# Fitting an antibody to a phage helix-turn-helix protein

How do you grip a surface where tryptophans sit among charges of both signs? Aromatic rings invite nonpolar contact, but covering a nearby charge costs it water, and the binder must offer something in return. That is the problem posed by our target, a helix-turn-helix DNA binding domain protein from an unclassified Caudoviricetes phage.

Here is the target: MSDVLVTDDEFEYGIWRYPNPDMPSKAPQGYLWLAGMSRKQAERWIDEWINDGGRPGAFSVVRRPRGAWTRVS

And here is the antibody Fv we start from: VH: EVQLQQSGPELVKPGASVKMSCKASGYTFTLFELHWVKQKPGQGLEWIGYILDLLSTIKYNEKFKGKATLTSDKSSSTAYMELSSLTSEDSAVYYCARFFFRTYWGQGTLVTVSA VL: DIVMTQSPATLSVTPGDRVSLSCRASQSIYSALHWYRQKSHESPRLLIKYASELQSGIPSRFSGSGSGSDFTLSINSVEPEDVGVYYCQNYYNRPFTFGSGTKLEIK

Predicted starting complex, target first:
């Protein structure tokens, strides 16, 4: 615990991109498109994709636990 | 409706600098990359770089490092590009664009470098 | 960086001709290829995205095909209004590089 500096957020959010079913892909499960977002930012990104005429399900909000900062000794 | 409105034409002298703007409306400016593209008269399109406010990320084509400087102001949803040490090779139309979803281009800013 | 090579540089045709414009990427970009047309004194206009998706408002005489590294834009009956410079763009990864363009002219 003494080496942990600060962690204010539980999760880092991002946008996951799924393959277009009409295109070949080296990543059939999809891949991380953007990271380092708040939940609100990620959800708004998806909403704007859809409002701009994007195909629902082409992207999704993802998250991972945000690790604590630790000092490099 | 998404719009990218660019600043007006510039007539400048060699050695000077110029700063142009690209005001975005109709979408959340900070969440999407804003790209810049150069087109010399009668020539093709050349990618300069992008700015993504969300992640404080700026990326340049190596050819334009030291020539172009990209900035933004989130409160006005405006991206800026400054060109320094101008020469006749910098005379071109400069576009801002959002490429990712539907593609939107600004109308272009003409820069003319003339002695 | 992915280099986009377009051919021919200039294509002179008669109205009604079927034409094909070629674009080659220096590595596979799958189907992540966009086509634009730029008329004199205008911004480029997106015609085709993802190699084959015709954009709203673009005439059905335009079509795109190809995947991997070789792509084709086709116009099945050229009209005088189709004059302009056609660009392909790598949309697979950054930087989103452009080809050098194909100028389409009417004889």
């Amino acid at each position: 615990m003494s080496d942990v500096l600060v962690t204010d957020d539980e999760f880092e959010y991002g946008i996951w991109r799924y393959p277009n079913p009409d295109m070949p892909s080296k990543a059939p499960q999809g891949y991380l498109w953007l990271a380092g977002m708040s939940r609100k930012q990620a959800e708004r990104w998806i909403d704007e994709w859809i409002n701009d005429g994007g195909r629902p399900g082409a992207f999704s909000v993802v998250r991972r636990p945000r690790g604590a900062w630790t000092r490099v000794s | 409706e998404v719009q990218l409105q660019q600043s007006g034409p510039e007539l400048v002298k060699p050695g000077a600098s110029v700063k142009m703007s690209c005001k975005a409306s109709g979408y959340t400016f900070t969440l999407f990359e804003l790209h810049w593209v150069k087109q010399k008269p009668g020539q093709g399109l050349e990618w300069i770089g992008y700015i993504l406010d969300l992640l404080s990320t700026i990326k340049y084509n190596e050819k334009f490092k030291g020539k172009a400087t990209l900035t933004s102001d989130k409160s006005s949803s405006t991206a800026y590009m400054e060109l320094s040490s101008l020469t006749s090779e910098d005379s071109a139309v400069y576009y801002c664009a959002r490429f990712f979803f539907r593609t939107y281009w600004g109308q272009g800013t003409l820069v003319t470098v003339s002695a | 960086d992915i280099v986009m090579t377009q051919s021919p540089a200039t294509l002179s045709v008669t109205p009604g001709d079927r034409v094909s414009l070629s674009c080659r990427a220096s590595q596979s970009i799958y189907s992540a290829l966009h086509w634009y047309r730029q008329k004199s004194h205008e911004s480029p206009r997106l015609l085709i995205k993802y190699a084959s998706e015709l954009q709203s408002g673009i005439p059905s005489r335009f079509s795109g095909s190809g995947s991997g590294s070789d792509f084709t834009l086709s116009i099945n009956s050229v009209e005088p209004e189709d004059v302009g410079v056609y660009y392909c763009q790598n949309y697979y990864n950054r930087p989103f590089t452009f080809g050098s363009g194909t100028k389409l002219e009417i004889k």

Numbering runs sequentially along each chain. Antibody residues carry the label VH or VL, and all others belong to the target. Every structure and outcome you will meet is computed, and none comes from an experiment.

At the outset, the VH loops lie against a helical stretch bearing Q41, R44, W45, E48, W49 and D52, while VL reaches R17 and the loop around K26. We compare each mutant with the running best, which changes only when a mutant beats it.

## VH T28K

We begin in CDR-H1, where VH T28K is predicted to impair binding. The threonine rests against R44 and hydrogen-bonds to E48 through both side chain and backbone. With lysine, the model cannot place the antibody reliably. A positive charge might seem a natural partner for E48, but it probably sits poorly beside R44, and the hydroxyl is gone too.

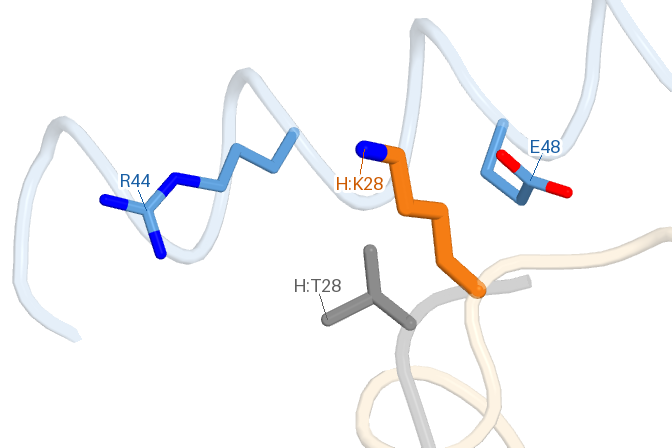
VH T28K near target R44 and E48, with the old side chain in gray, the new one in orange and target residues in blue. In every panel, a dashed line is a polar contact in that particular model; the text counts only contacts that most of the models share.

## VL Y30D

Over in CDR-L1, VL Y30D is predicted to be helpful. Tyrosine leans on P24 and K26, whereas aspartate nestles against S25 and hydrogen-bonds to it and to the K26 backbone. A short acceptor seems to suit this loop better than a broad ring. The pose also shifts, giving VH R102 a salt bridge to D52 while VH L31 and VH F32 leave W45, so the benefit may not be purely local. This mutant becomes the running best.

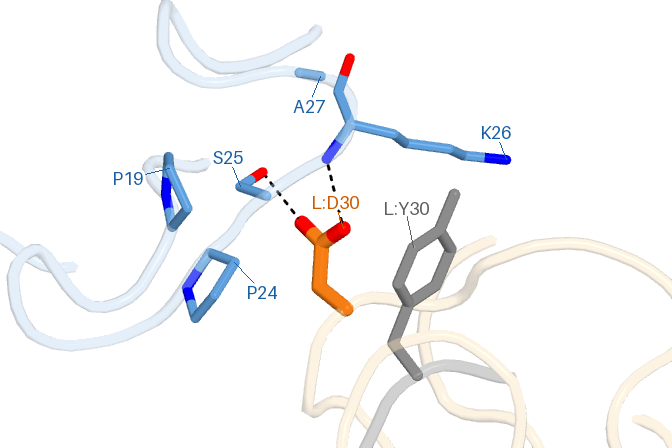
VL Y30D beside the target loop containing P24, S25, K26 and A27.

## VH L55E

VH L55E, in CDR-H2, is predicted to be very harmful. Leucine covers G36 and M37, and with glutamate no dependable model of the complex emerges. Neither target residue has a charge to offer, so a likely explanation is that a carboxylate here would lose water without gaining a partner.

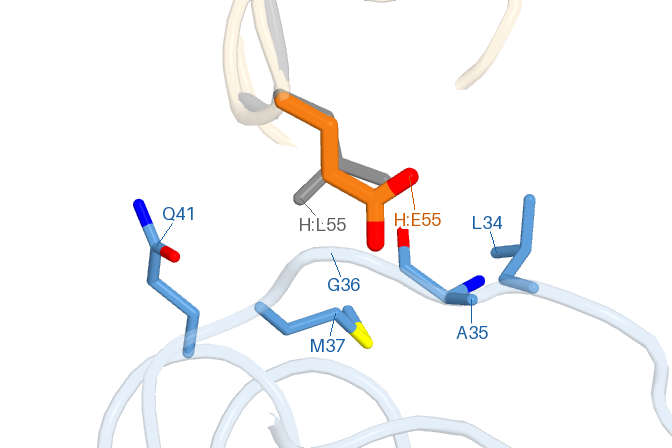
VH L55E laid onto the earlier design's pose, near target A35, G36 and M37.

## VH R102L

Turning to CDR-H3, we find VH R102L predicted to impair binding. Arginine lies against D52, forming a salt bridge and a hydrogen bond from its own backbone. Leucine keeps no lasting hold on the target. The pose moves, and neighboring VH F101 lets go of D52 and G53. The arginine appears to help seat this loop on the end of the helix.

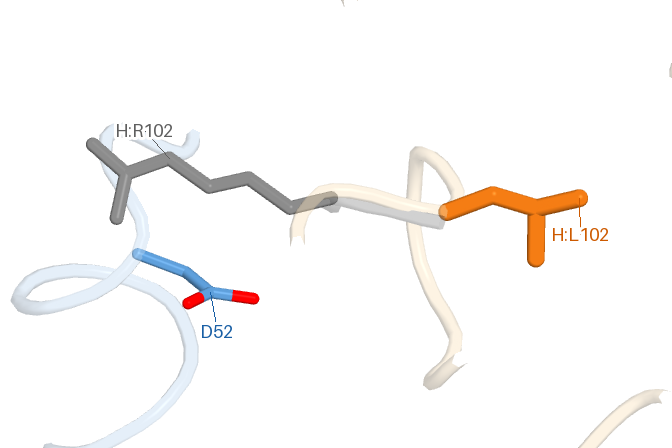
VH R102L with target D52.

## VH E33L

The prediction for VH E33L is that it is harmful. This CDR-H1 glutamate only grazes L34, and leucine makes no consistent contact at all. Elsewhere, CDR-H1 gains some contacts, while CDR-H2 loses touch with Q41 and M37 and the VH R102 salt bridge disappears. The position's own contacts do not explain the result, though the glutamate may help arrange the surrounding loops.

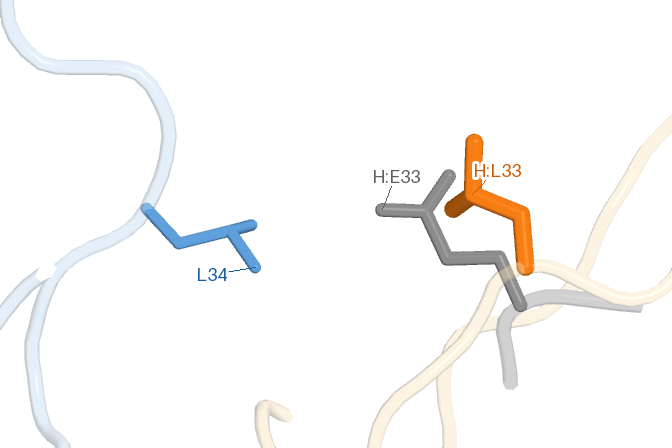
VH E33L near target L34.

## VH F101Q

VH F101Q is predicted to be harmless, with no clear gain. Glutamine touches W49, D52, G53 and G54 just as phenylalanine does, and adds a hydrogen bond to the G53 backbone, although the VH R102 salt bridge is lost. An aromatic ring seems dispensable at this CDR-H3 position. Still, a tie leaves the running best unchanged.

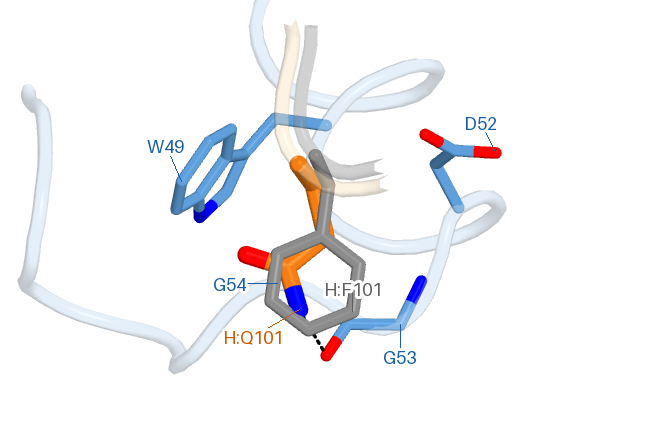
VH F101Q among target W49, D52, G53 and G54.

## VH L31F

Back in CDR-H1, VH L31F is predicted to be harmful. In the running best, leucine touches R44 and E48. Phenylalanine keeps R44 and trades E48 for W45, which sounds attractive, but VH F100 and VH R102 lose interactions with D52. Perhaps the rigid ring fits against the helix only at the expense of CDR-H3.

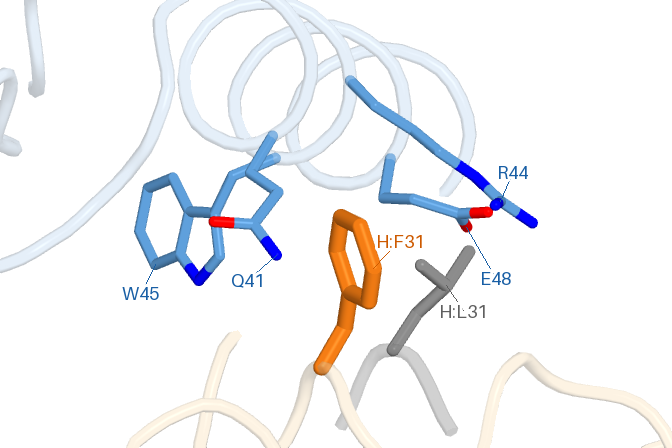
VH L31F against target Q41, R44, W45 and E48.

## VL Y50F

VL Y50F removes just a hydroxyl from CDR-L2, and is predicted to impair binding. Tyrosine now only brushes R17 and W49, while phenylalanine settles against R17. Among other changes, the VH R102 salt bridge and the bond from the VL S28 backbone to K26 are lost. Tyrosine hydrogen-bonds to R17 in the starting design, so its polar tip may matter, but the present contacts leave the reason uncertain.

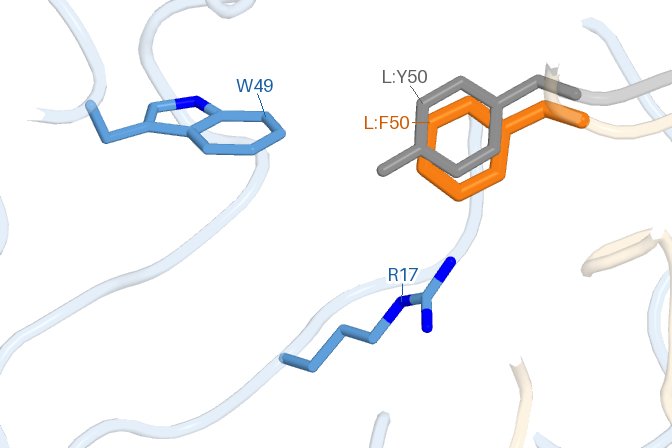
VL Y50F near target R17 and W49.

## VH R98L

At the base of CDR-H3, VH R98L is predicted to improve binding. Notice that arginine has a salt bridge to D52, and leucine has no persistent target contact. Yet CDR-H1 recovers ground: VH L31 and VH F32 return to W45, and the VH T28 backbone bonds to E48 again, though VH L55 leaves M37. With VH R102 already pairing with D52, another arginine may cost more in crowding than it earns. We carry this mutation forward.

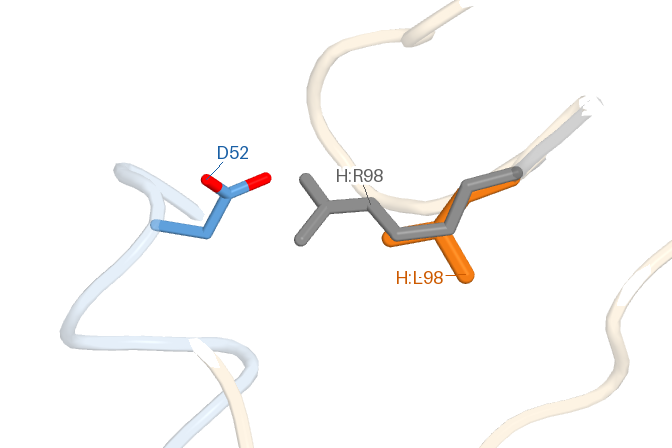
VH R98L with target D52.

## VH F101A

VH F101A is also predicted to be helpful. Alanine gives up the ring's contacts with G53 and G54, keeps W49 and D52, and gains a hydrogen bond from its backbone to D52. Since glutamine merely matches phenylalanine here, small size is the plausible advantage, letting the main chain approach the aspartate. Alanine joins the running best.

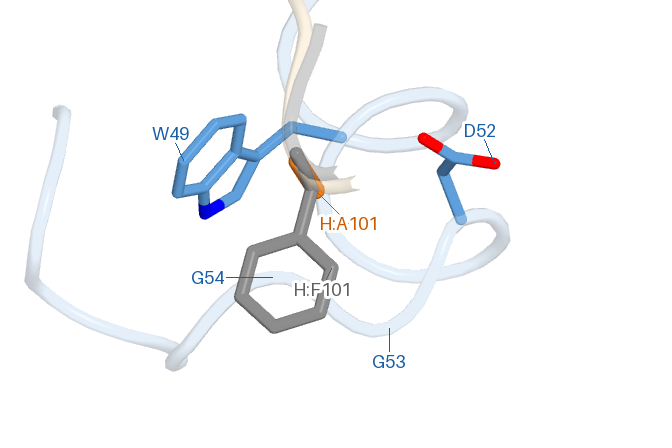
VH F101A among target W49, D52, G53 and G54.

## VH L31R, VH F32L and VL S28G

Together, VH L31R, VH F32L and VL S28G leave predicted binding about the same. VH L31 touches Q41, R44 and W45; the arginine replacing it forms a salt bridge with E48 but comes close to the like charge of R44. VH F32 covers W45 and E48, while leucine only skims E48. VL G28 preserves the backbone bond to K26, and VH T28 loses its hydrogen bonds to R44 and E48. Gains and losses may cancel, but we cannot separate the mutations, and none is kept.

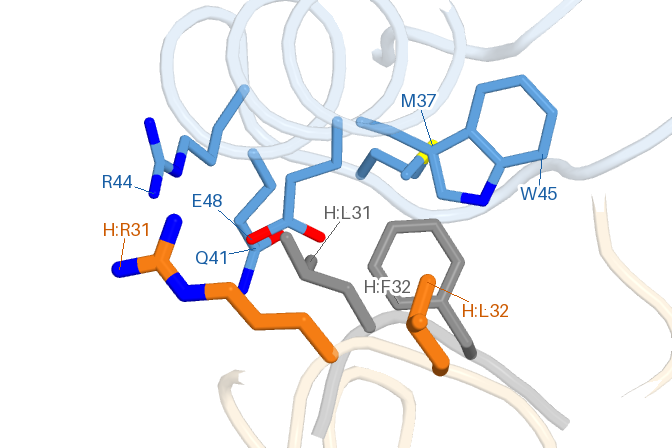
VH L31R and VH F32L facing target Q41, R44, W45 and E48.

## VH L31I, VH F32H and VL Q27E

The combination of VH L31I, VH F32H and VL Q27E is predicted to improve binding. Isoleucine retains leucine's contacts with Q41, R44 and W45. Histidine stays against W45, as phenylalanine does, and turns a simple contact with E48 into a hydrogen bond. In CDR-L1, glutamate makes a salt bridge to K26 where glutamine makes a hydrogen bond. VH L55 also reaches A35. Existing contacts seem to gain a better polar match, though no single mutation can claim the credit. All three enter the running best.

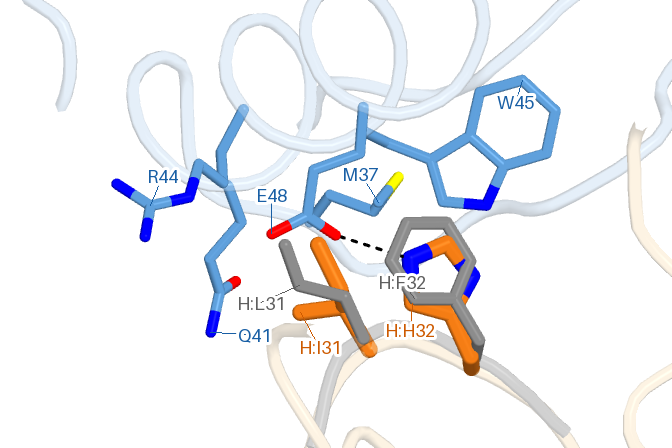
VH L31I and VH F32H facing target Q41, R44, W45 and E48.

## VL R94L

In CDR-L3, VL R94L is predicted to impair binding severely. Arginine lies along W33 and hydrogen-bonds to its backbone, and with leucine the model finds no trustworthy arrangement of the complex. You might expect leucine to suit a tryptophan, but it is shorter and its side chain cannot donate that bond, which may be what counts.

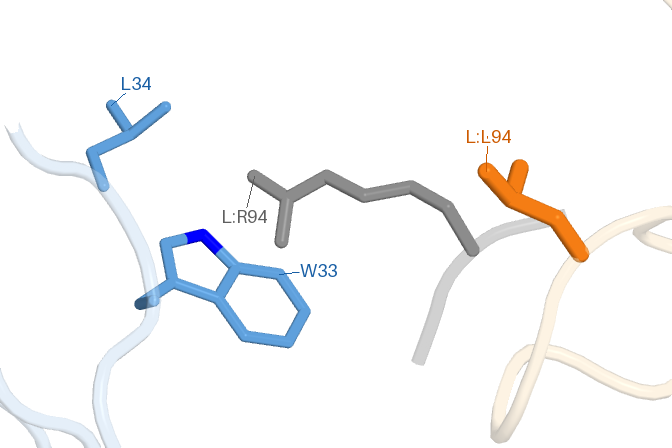
VL R94L laid onto the earlier design's pose, near target W33 and L34.

## VH Y104W

For VH Y104W, the prediction is a harmless swap. Both tyrosine and tryptophan touch D52 and hydrogen-bond to it. Each is an aromatic ring carrying a donor, which probably makes them interchangeable at this end of CDR-H3. With nothing gained, tyrosine stays.

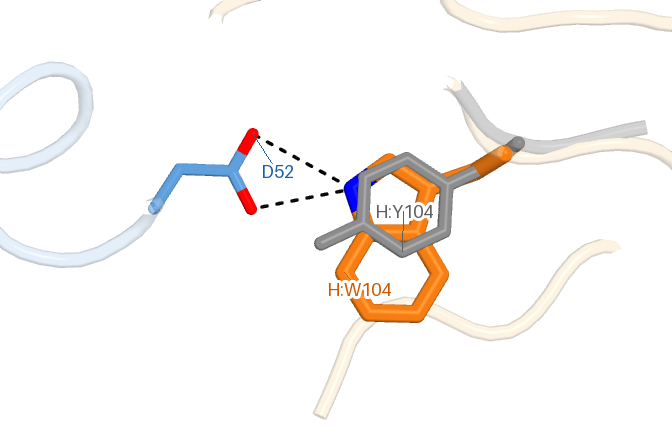
VH Y104W with target D52.

## VL R94Y

VL R94Y is predicted to be strongly harmful. Tyrosine loses arginine's hold on W33 and finds no stable substitute. VH F100 picks up W33 but leaves E48 and D52, and VH L55 leaves A35. Since neither leucine nor a ring with a hydroxyl can stand in, the position seems to need some combination of arginine's reach, charge and hydrogen-bonding geometry.

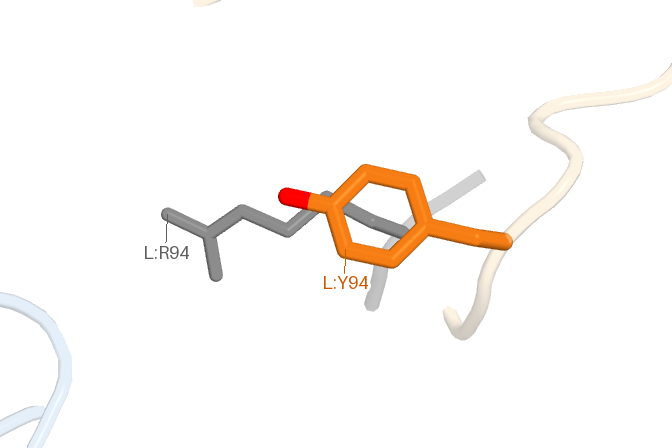
VL R94Y with the old binder laid onto the new pose, where no target residue is close enough to be drawn.

## VH L54V

Shortening a CDR-H2 side chain with VH L54V makes no real difference to predicted binding. Leucine touches M37, and valine touches Q41 instead. One modest contact apparently compensates for the other, and the running best keeps its leucine.

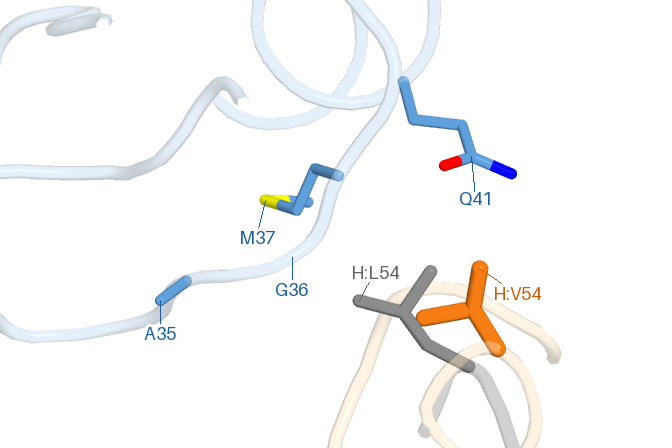
VH L54V near target G36, M37 and Q41.

## VL K49Q

The framework mutation VL K49Q is predicted to be harmless. Lysine has only a glancing contact with G53, and glutamine has none that lasts. The charge seems to contribute little at this edge of the interface, and we do not adopt the change.

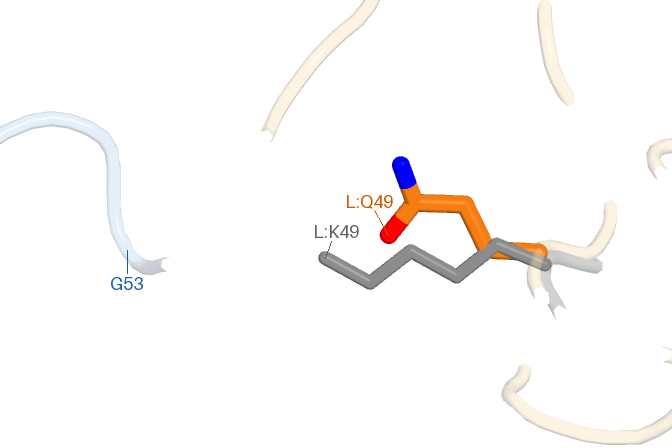
VL K49Q near target G53.

## VL S28N

With VL S28N, predicted binding is essentially unchanged. Asparagine adds some contact with K26 and keeps the hydrogen bond to it. That bond comes from the antibody's backbone and survives with glycine too, which likely explains the tolerance. Serine remains.

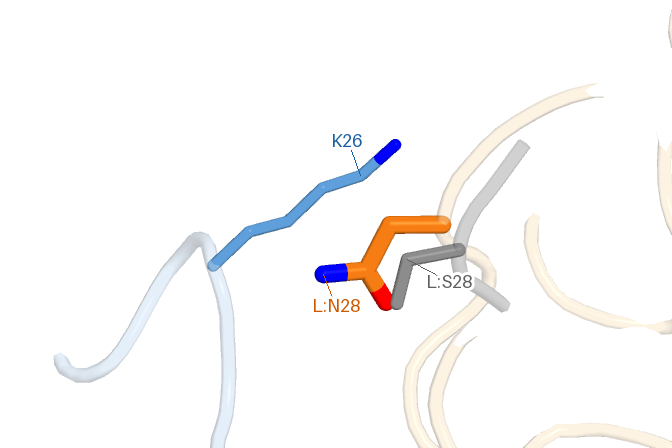
VL S28N with target K26.

## What the predictions favor

The overall best carries VH L31I, F32H, R98L and F101A, together with VL Q27E and D30 in place of Y30. It is predicted to bind far better than the starting design, and its interface is modelled with confidence.

Here is its sequence: VH: EVQLQQSGPELVKPGASVKMSCKASGYTFTIHELHWVKQKPGQGLEWIGYILDLLSTIKYNEKFKGKATLTSDKSSSTAYMELSSLTSEDSAVYYCALFFARTYWGQGTLVTVSA VL: DIVMTQSPATLSVTPGDRVSLSCRASESIDSALHWYRQKSHESPRLLIKYASELQSGIPSRFSGSGSGSDFTLSINSVEPEDVGVYYCQNYYNRPFTFGSGTKLEIK

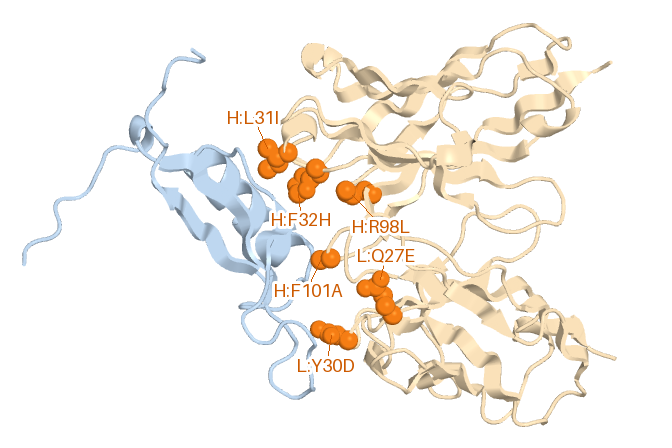
The whole final complex, with the target in pale blue, the binder in pale orange and the side chains that differ from the start as orange spheres.

So what does this target want? Along the helix, the predictions favor a close fit with well-placed hydrogen bonds. VH T28 and VH H32 bond to E48, while aliphatic VH I31 covers Q41, R44 and W45, although the histidine and isoleucine are supported only as part of a group. VH F100, never varied, spans W45, E48, W49 and D52. Around D52, the favored arrangement is arginine at VH 102, a small residue at VH 101, an aromatic donor at VH 104, and leucine over arginine at VH 98.

Away from the helix, the predictions favor a nonpolar side chain at VH 55 over A35 and G36, and above all arginine at VL 94 against W33. Nearby, the untested VL Y91, Y92 and F96 extend the interface across R17, Y31 and W33. The S25 and K26 loop suits acidic partners, with direct support for VL D30 and shared support for VL E27.

The changes to avoid, by these predictions, are glutamate at VH 55, leucine or tyrosine at VL 94, lysine at VH 28, phenylalanine at VH 31 and leucine at VH 102. VH E33 and VL Y50 are also worth keeping despite their faint contacts. There is more freedom at VH 54, VL 28 and VL 49. Throughout, the predictions favor judging a side chain by how it lets the neighboring loops sit as well as by what it touches.